Mutating an antibody against a HicB-like antitoxin

The starting design is an antibody Fv whose heavy chain (HC) and light chain (LC) both meet a HicB-like antitoxin domain-containing protein. All structures here are computer models, and the outcomes are predictions drawn from them, not measurements.

Target sequence: MKLTWKRKQGLYQSGENLYLGAWIVGSVGWSPTSRSGQNYEVCCHLPGIRDHLPWSDSQDEAKRTLEKAVQHWLSKIDGEAS

Starting design: VH: EVQLVESGGGLVQPGGSLRLSCAASGFTISNNYIHWVRQAPGKGLEWVARINVKLGYINYADSVKGRFTISADTSKNTAYLQMNSLRAEDTAVYYCARTKAYDGGRIRGYWGQGTLVTVSS VL: DIQMTQSPSSLSASVGDRVTITCRASQDIEYALAWYQQKPGKAPKLLIYSASSLASGVPSRFSGSGSGTDFTLTISSLQPEDFATYYCQQSHSDSRTFGQGTKVEIK

Predicted structure:
């Protein structure tokens, strides 16, 4: 399955959603509530992944963090299905 | 007190190599981003590279990709910039920095005083 | 890379003047904008982070505003120690680009 990024829709929305096919599996975006000086929130919705992935100091890094988490999750599903 | 001290600058011929060091004290680099920023004589600031020491993510400016390597040694609390295939346009003062540090509930920037690299025949 | 364009490149001002410097990003960087001050022979000093937040130890006469692509640094009443070069920097992308700088000179 193909991972794709799309900007969030809406007047007050910022950041991007990560899609696995038609399903939103997570998102990244700038948050005014920083964690240790890091403002780019990383959220994942997939079961078995912690929702609190490390936050980042850039959107590009936040996107890599989420992609790696999802790809890792997908690799475990493929191995179990074998 | 937080300090960053650069060393390893000097004169080198085009095509040569240098390794810069950024010795940190007053904090541990393990959970921090370390940046290298350079400034050519009489010119503005240019970001060069950064490392997310905790996660190992590394990024370079296009002007140095393939020639420069950033690294960190947490046991020595020191970051490095290995510079290969040096060119005249790499001549600059090189700073290492924690550009946006969360320190005691406050945001601060910490910068070294810089080390001069001169690339000349 | 995200390009950062500062305006003006230089300005002359007197002590007590209100000074405004602008920074425009080539694409939406949300609030990921910092302002630095640099004096000759010294390392840059962080003034503003996240577009409008004052860094620790920075006088309240400095303020930042803006989001998206248009950002402003304001010095409400210029002091003798404020004659310096000012840089914006974006941190939205990996490439962490600086603006070209604005030199504030005494007149």
């Amino acid at each position: 399955m193909k991972l794709t990024w799309k900007r969030k829709q809406g007047l007050y929305q910022s950041g991007e959603n990560l899609y696995l096919g038609a399903w939103i599996v997570g998102s990244v975006g700038w948050s005014p509530t920083s964690r240790s000086g890091q403002n780019y929130e990383v959220c994942c919705h997939l079961p078995g992944i912690r929702d609190h992935l490390p936050w980042s100091d850039s959107q590009d890094e936040a996107k890599r963090t989420l992609e790696k988490a999802v790809q890792h999750w997908l690799s475990k599903i493929d191995g179990e299905a074998s | 007190e937080v300090q960053l001290v650069e060393s390893g600058g000097g004169l080198v011929q085009p095509g040569g190599s240098l390794r810069l060091s950024c010795a940190a004290s007053g904090f541990t680099i393990s959970n921090n981003y370390i940046h290298w920023v350079r400034q050519a004589p009489g010119k503005g600031l240019e970001w060069v590279a950064r490392i997310n020491v905790k996660l190992g993510y590394i990024n370079y400016a296009d002007s140095v990709k393939g020639r420069f390597t950033i690294s960190a040694d947490t046991s020595k609390n020191t970051a490095y910039l290995q510079m290969n295939s040096l060119r005249a346009e790499d001549t600059a003062v090189y700073y290492c920095a924690r550009t946006k540090a969360y320190d005691g509930g406050r945001i601060r920037g910490y910068w070294g005083q810089g080390t001069l690299v001169t690339v000349s025949s | 890379d995200i390009q950062m364009t500062q305006s003006p490149s230089s300005l002359s001002a007197s002590v007590g003047d209100r000074v405004t410097i602008t920074c425009r990003a080539s694409q939406d960087i949300e609030y990921a904008l910092a302002w630095y001050q640099q004096k000759p022979g010294k390392a840059p000093k962080l003034l503003i982070y996240s577009a409008s937040s004052l860094a620790s130890g920075v006088p309240s006469r400095f303020s930042g505003s803006g989001s998206g692509t248009d950002f402003t640094l304001t010095i409400s009443s210029l002091q003798p120690e404020d004659f310096a070069t000012y840089y914006c920097q974006q941190s939205h992308s990996d490439s962490r680009t600086f603006g070209q700088g604005t030199k504030v000179e005494i007149k």

Numbering runs sequentially along each chain, and residues without HC or LC belong to the target. HC R50 and LC R96 form salt bridges with the loop residue D57, and HC R50 also reaches E61 in the adjoining helix. HC Y33 hydrogen bonds to both. LC CDR3 lies along S58, Q59 and D60, LC CDR1 rests on W30 and Y40, and HC CDR3 meets S36, G37 and N39.

What happens with HC Y33F, LC S50G and LC D94E? Computed binding drops sharply. The mutant cannot be placed reliably, so its contacts are unknown. Phenylalanine lacks the hydroxyl available for bonding to D57 and E61, and glutamate keeps a negative charge that sat near D60.

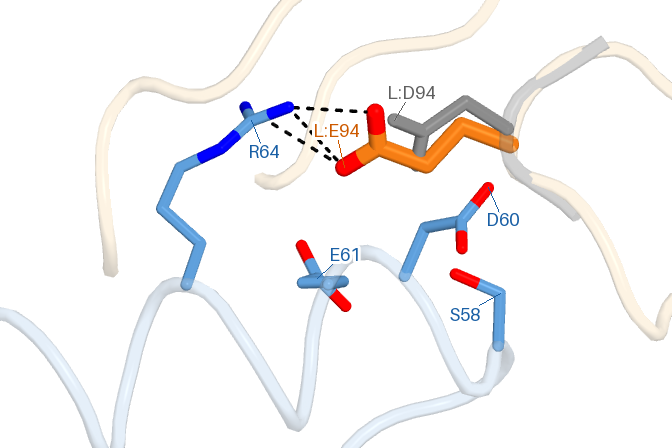
LC D94E beside S58, D60, E61 and R64, with the old side chain gray, the new one orange and target residues blue. Here and below, any dashes link polar atoms that lie close in one sampled model; some don't hold up in repeat predictions, and the text doesn't count them.

How do LC S50A and LC D94L fare? The pair is predicted to be very damaging. Again no dependable arrangement emerges. LC S50 only grazed the target, whereas LC D94 bonded to S58 and R64, polar partners that leucine's side chain cannot satisfy.

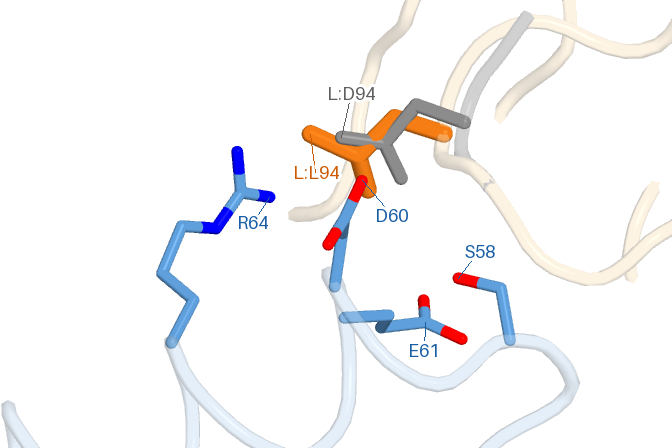
LC D94L with S58, D60, E61 and R64.

What of HC Y33I, HC T99M, HC Y102E and LC Y31R? The predicted effect is strongly negative. The mutant gives up aromatic rings that lay against D57, S36 and W30, but its position is too uncertain to show which loss matters.

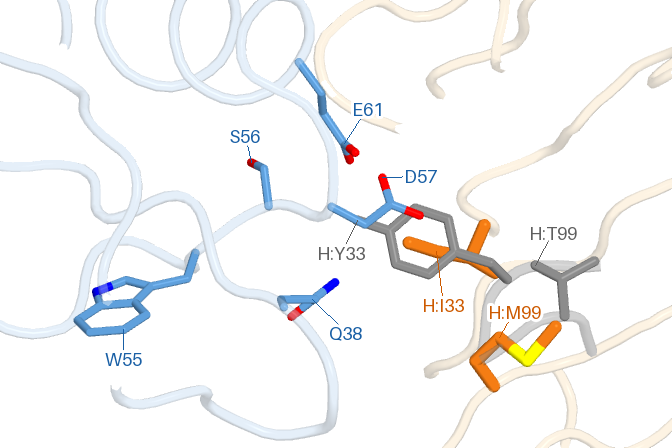
HC Y33I and HC T99M near Q38, D57 and E61.

Suppose HC Y33I comes with LC D94S and LC R96K? The modelled interface improves, making this the best design so far. In CDR1, HC I33 still leans on D57, though the tyrosine's hydrogen bonds are gone. LC K96 preserves the D57 salt bridge. LC S94 gives up the bridge to R64 but keeps the S58 bond and hydrogen bonds to D60. Replacing a like charge beside D60 with a hydroxyl may contribute to the gain.

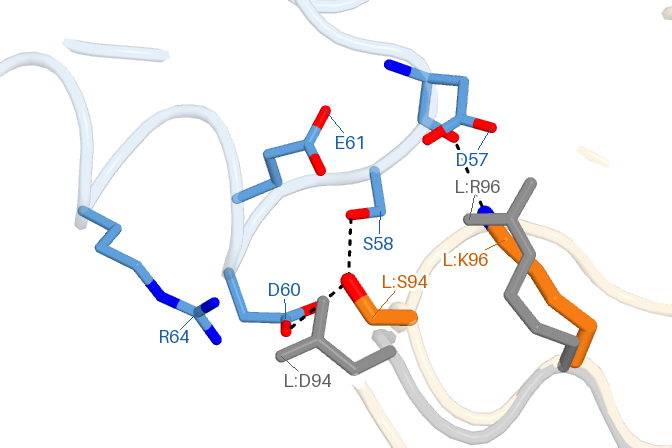
LC D94S and LC R96K among D57, S58, D60 and R64.

What follows from adding HC A101S, LC S50Y, LC H92F and LC S93H? Computed binding goes up, and all four are kept. LC Y50 in CDR2 brings a ring against W30, while LC E30 and LC Y31 leave it. LC H93 packs and hydrogen bonds with D60, which serine hardly reached. LC F92 loses histidine's contacts with Y40 but retains Q59, and HC S101 just brushes G37. The new W30 and D60 contacts are plausible contributors.

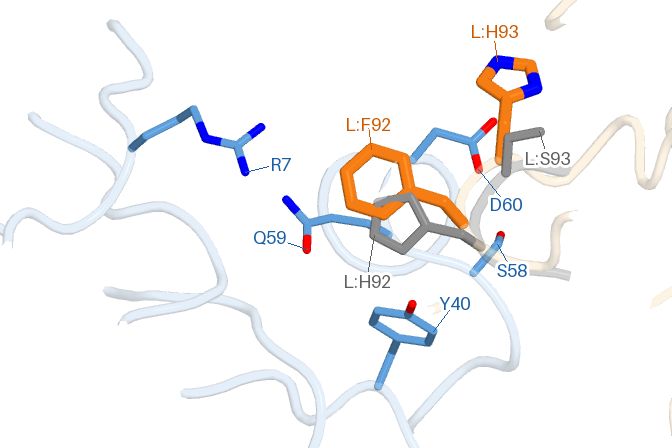
LC H92F and LC S93H near Y40, Q59 and D60.

What do HC T99K and LC S91R do? They are expected to help, and both join the best design so far. Serine at LC 91 made only glancing contact, but arginine reaches D57 with a salt bridge, a natural fit for this acidic spot. HC K99 merely skims G37. Elsewhere, HC H35 gains a bond to D57 and HC S101 engages S34 and G37, while HC K100 releases G37 and N39.

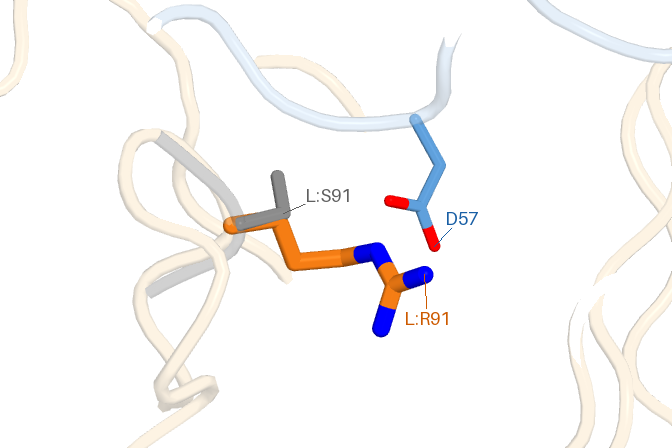
LC S91R with D57.

What if HC S101A, LC Y50S and LC H93S restore three starting residues? The modelled interface deteriorates badly. HC A101 loses the bonds to S34, G37 and N39, and LC S93 loses its hold on D60. LC S50 still meets W30, but with a much smaller side chain. The cost cannot be divided among them.

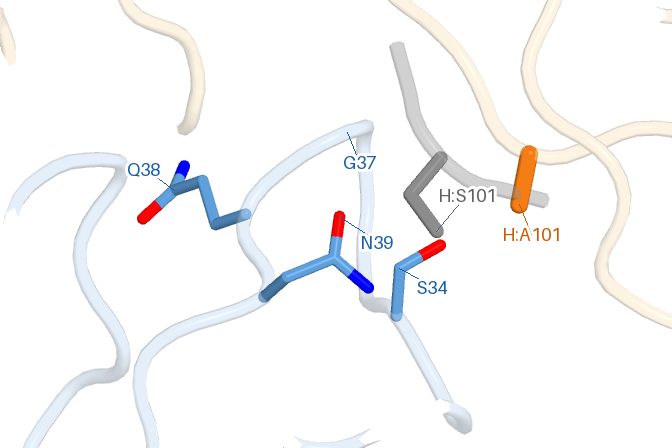
HC S101A beside S34, G37 and N39.

How does HC L55Y do alongside LC Y50S? Computed binding falls steeply. HC Y55 in CDR2 lies on P54 as leucine did, but nearby HC N52 loses E61, and HC H35 loses D57. The bulkier residue may disturb its neighbors, and LC S50 now scarcely reaches W30.

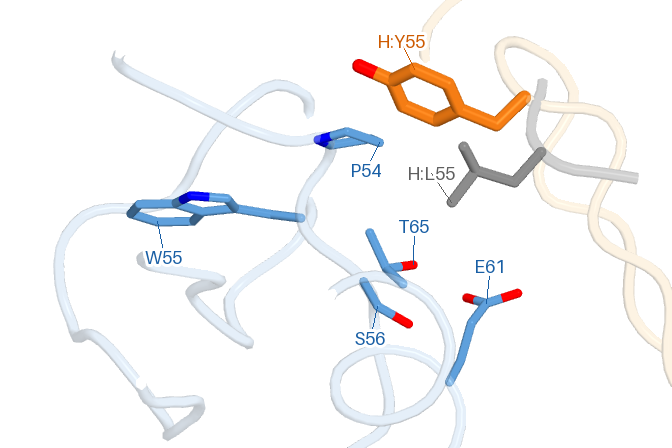
HC L55Y near P54, E61 and T65.

Consider HC K100F, HC G105F, LC Y50S and LC K96D: what results? This mutant is expected to hurt greatly. Neither phenylalanine finds a firm contact, and packing on W30 fades. LC D96 loses both the salt bridge and the hydrogen bond to D57, as one would expect when an acid replaces a base facing an acid.

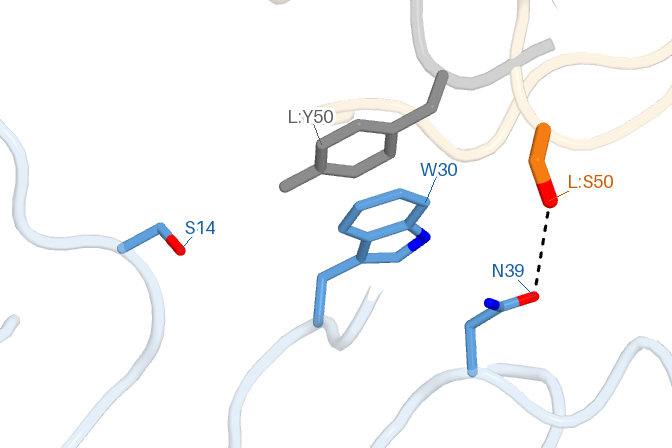
LC Y50S with S14, W30 and N39.

What about HC Y57E, LC F92L and LC S94E? The predicted effect is heavily negative. HC E57 trades tyrosine's bond to T65 for salt bridges with R64 and K68, but sits close to E61. LC E94 likewise bridges to R64 while approaching D60, and loses serine's hydrogen bonds. LC L92 keeps Q59 and adds Y40. Repulsion and lost bonds may outweigh the new bridges.

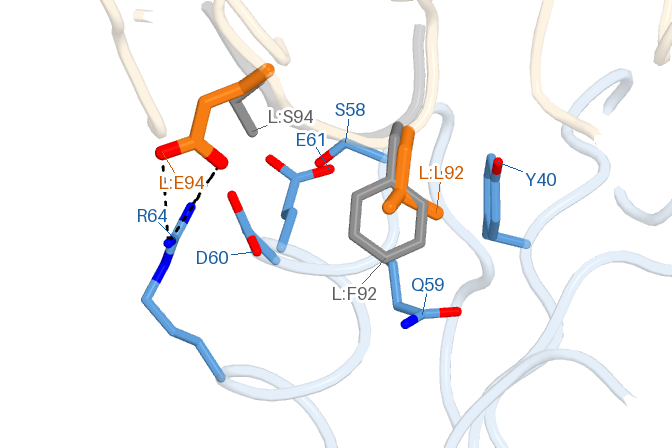
LC F92L and LC S94E near Y40, Q59, D60 and R64.

Where do HC S101N, LC Y50I and LC S94H lead? Computed binding goes down a long way. HC N101 rests on S34 without serine's hydrogen bonds, and LC I50 still covers W30. LC H94 bonds to D60 but loses S58, while LC R91 loses its D57 bridge and LC H93 its D60 bond. Larger residues may fit poorly where the serines were.

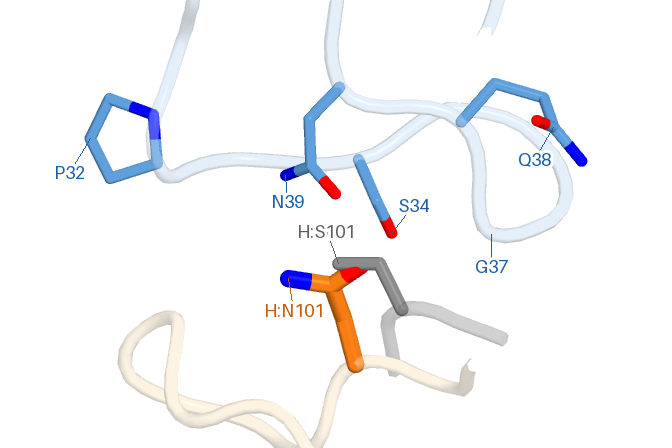
HC S101N near S34, G37 and N39.

What comes of HC R50E, HC D103E, LC R91T and LC F92M? They are predicted to be severely damaging. HC E50 puts a negative charge beside D57 and E61, where arginine bridged both. LC T91 also gives up D57, bonding to Y40 through its backbone. LC M92 retains Q59, and HC E103 makes no lasting contact. HC K99 picks up D57, apparently too little to compensate.

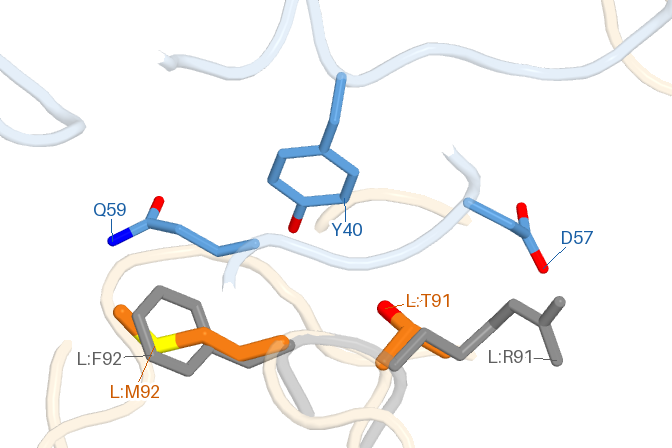
LC F92M and LC R91T with Y40, D57 and Q59.

How does HC S101N fare with LC Y50K and LC S94E? The modelled interface deteriorates drastically. No trustworthy complex is obtained, so explanations are tentative: the mutant removes the ring on W30, enlarges the residue at G37 and returns an acid to the position beside D60.

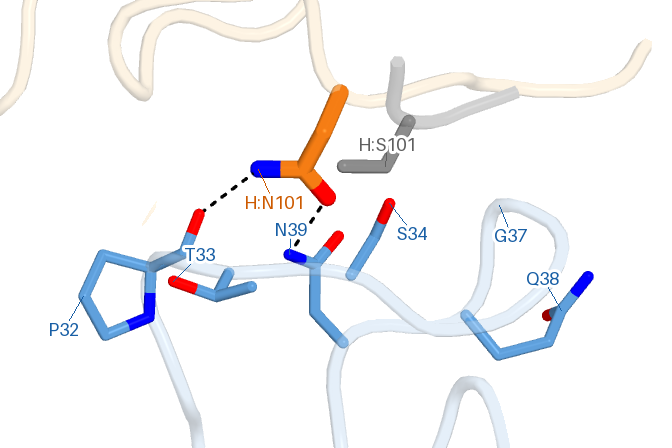
HC S101N near P32, S34, G37 and N39.

What is the effect of HC N31I and HC Y102H? They are predicted to be tolerated, with no clear gain, and are not kept. Both positions are marginal before and after. HC S101 loses its bonds to G37 and N39 while bonding differently to S34, which suggests that its exact contacts are not essential.

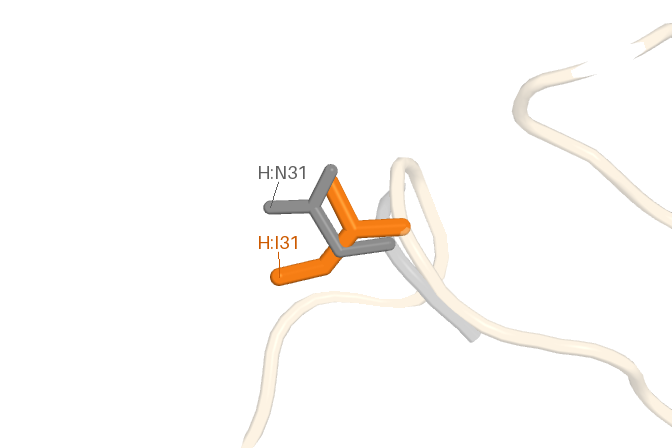
HC N31I, with no target residue close enough to be drawn.

What happens with LC Y50S, LC R91F and LC H93S? Computed binding goes down. LC F91 exchanges the D57 salt bridge for packing on W30 and Y40, LC S50 stays on W30, and LC S93 lets go of D60. The added aromatic contact does not appear to repay what the three mutations remove.

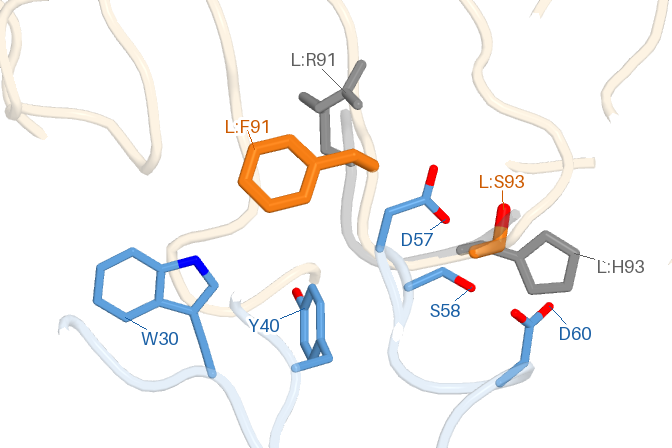
LC R91F and LC H93S with W30, Y40, D57 and D60.

And HC R50N with LC F92M? The pair is expected to hurt. LC M92 keeps the Q59 contacts, whereas the short, neutral HC N50 reaches neither D57 nor E61. HC K99 and HC N59 take up those acids, but HC N52 loses E61. Losing arginine is the likelier cause, and the milder decline than in the HC R50E mutant would fit the absence of repulsion, though other mutations differ too.

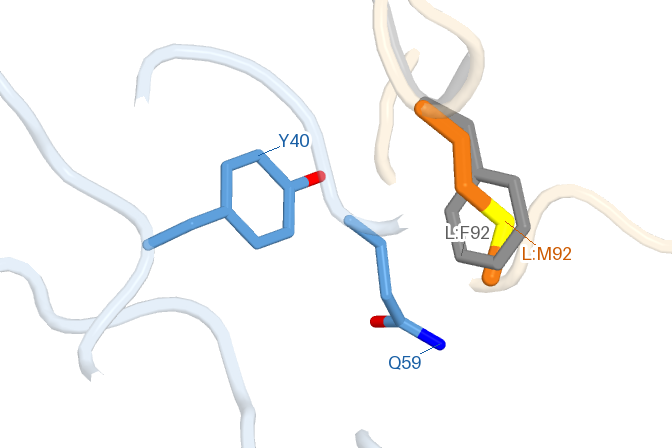
LC F92M beside Y40 and Q59.

What do HC Y57T and HC G105D bring? Computed binding is essentially unchanged, and neither is carried forward. HC T57 replaces tyrosine's packing and T65 bond with a hydrogen bond to E61, and HC D105 has no stable partner. HC Y102 gains contacts with P32 and S34 as HC S101 loses its hydrogen bonds, so these shifts may offset one another.

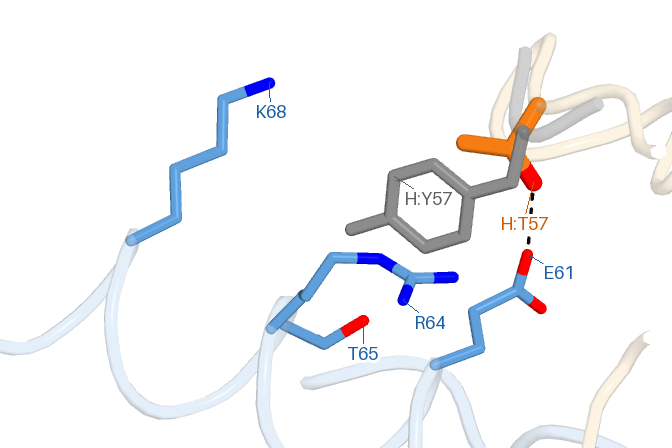
HC Y57T near E61, R64, T65 and K68.

The best design overall carries HC Y33I, T99K and A101S with LC S50Y, S91R, H92F, S93H, D94S and R96K. Its interface is modelled with confidence, and it is predicted to bind far better than the start.

Final design: VH: EVQLVESGGGLVQPGGSLRLSCAASGFTISNNIIHWVRQAPGKGLEWVARINVKLGYINYADSVKGRFTISADTSKNTAYLQMNSLRAEDTAVYYCARKKSYDGGRIRGYWGQGTLVTVSS VL: DIQMTQSPSSLSASVGDRVTITCRASQDIEYALAWYQQKPGKAPKLLIYYASSLASGVPSRFSGSGSGTDFTLTISSLQPEDFATYYCQQRFHSSKTFGQGTKVEIK

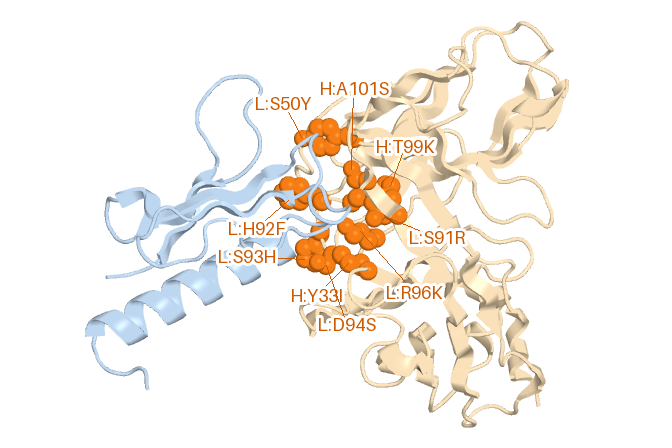
The whole final complex, with the target pale blue, the binder pale orange and side chains that differ from the start as orange spheres.

The predictions favor positive charge around the target's acids: HC R50 bridging D57 and E61, with LC R91 and LC K96 also on D57. Beside D60 they favor hydrogen bond donors, histidine at LC 93 and a small serine at LC 94. They also favor tyrosine at LC 50 against W30, phenylalanine at LC 92 along Q59, and serine at HC 101 by the S34 to N39 loop. HC 31, 57, 102 and 105 appear more forgiving. Because mutations always came in groups, each preference is an inference. The predictions argue against shrinking the residue on W30, stripping the bases from D57, and placing acids near D57, D60 or E61, even where they could reach R64 or K68.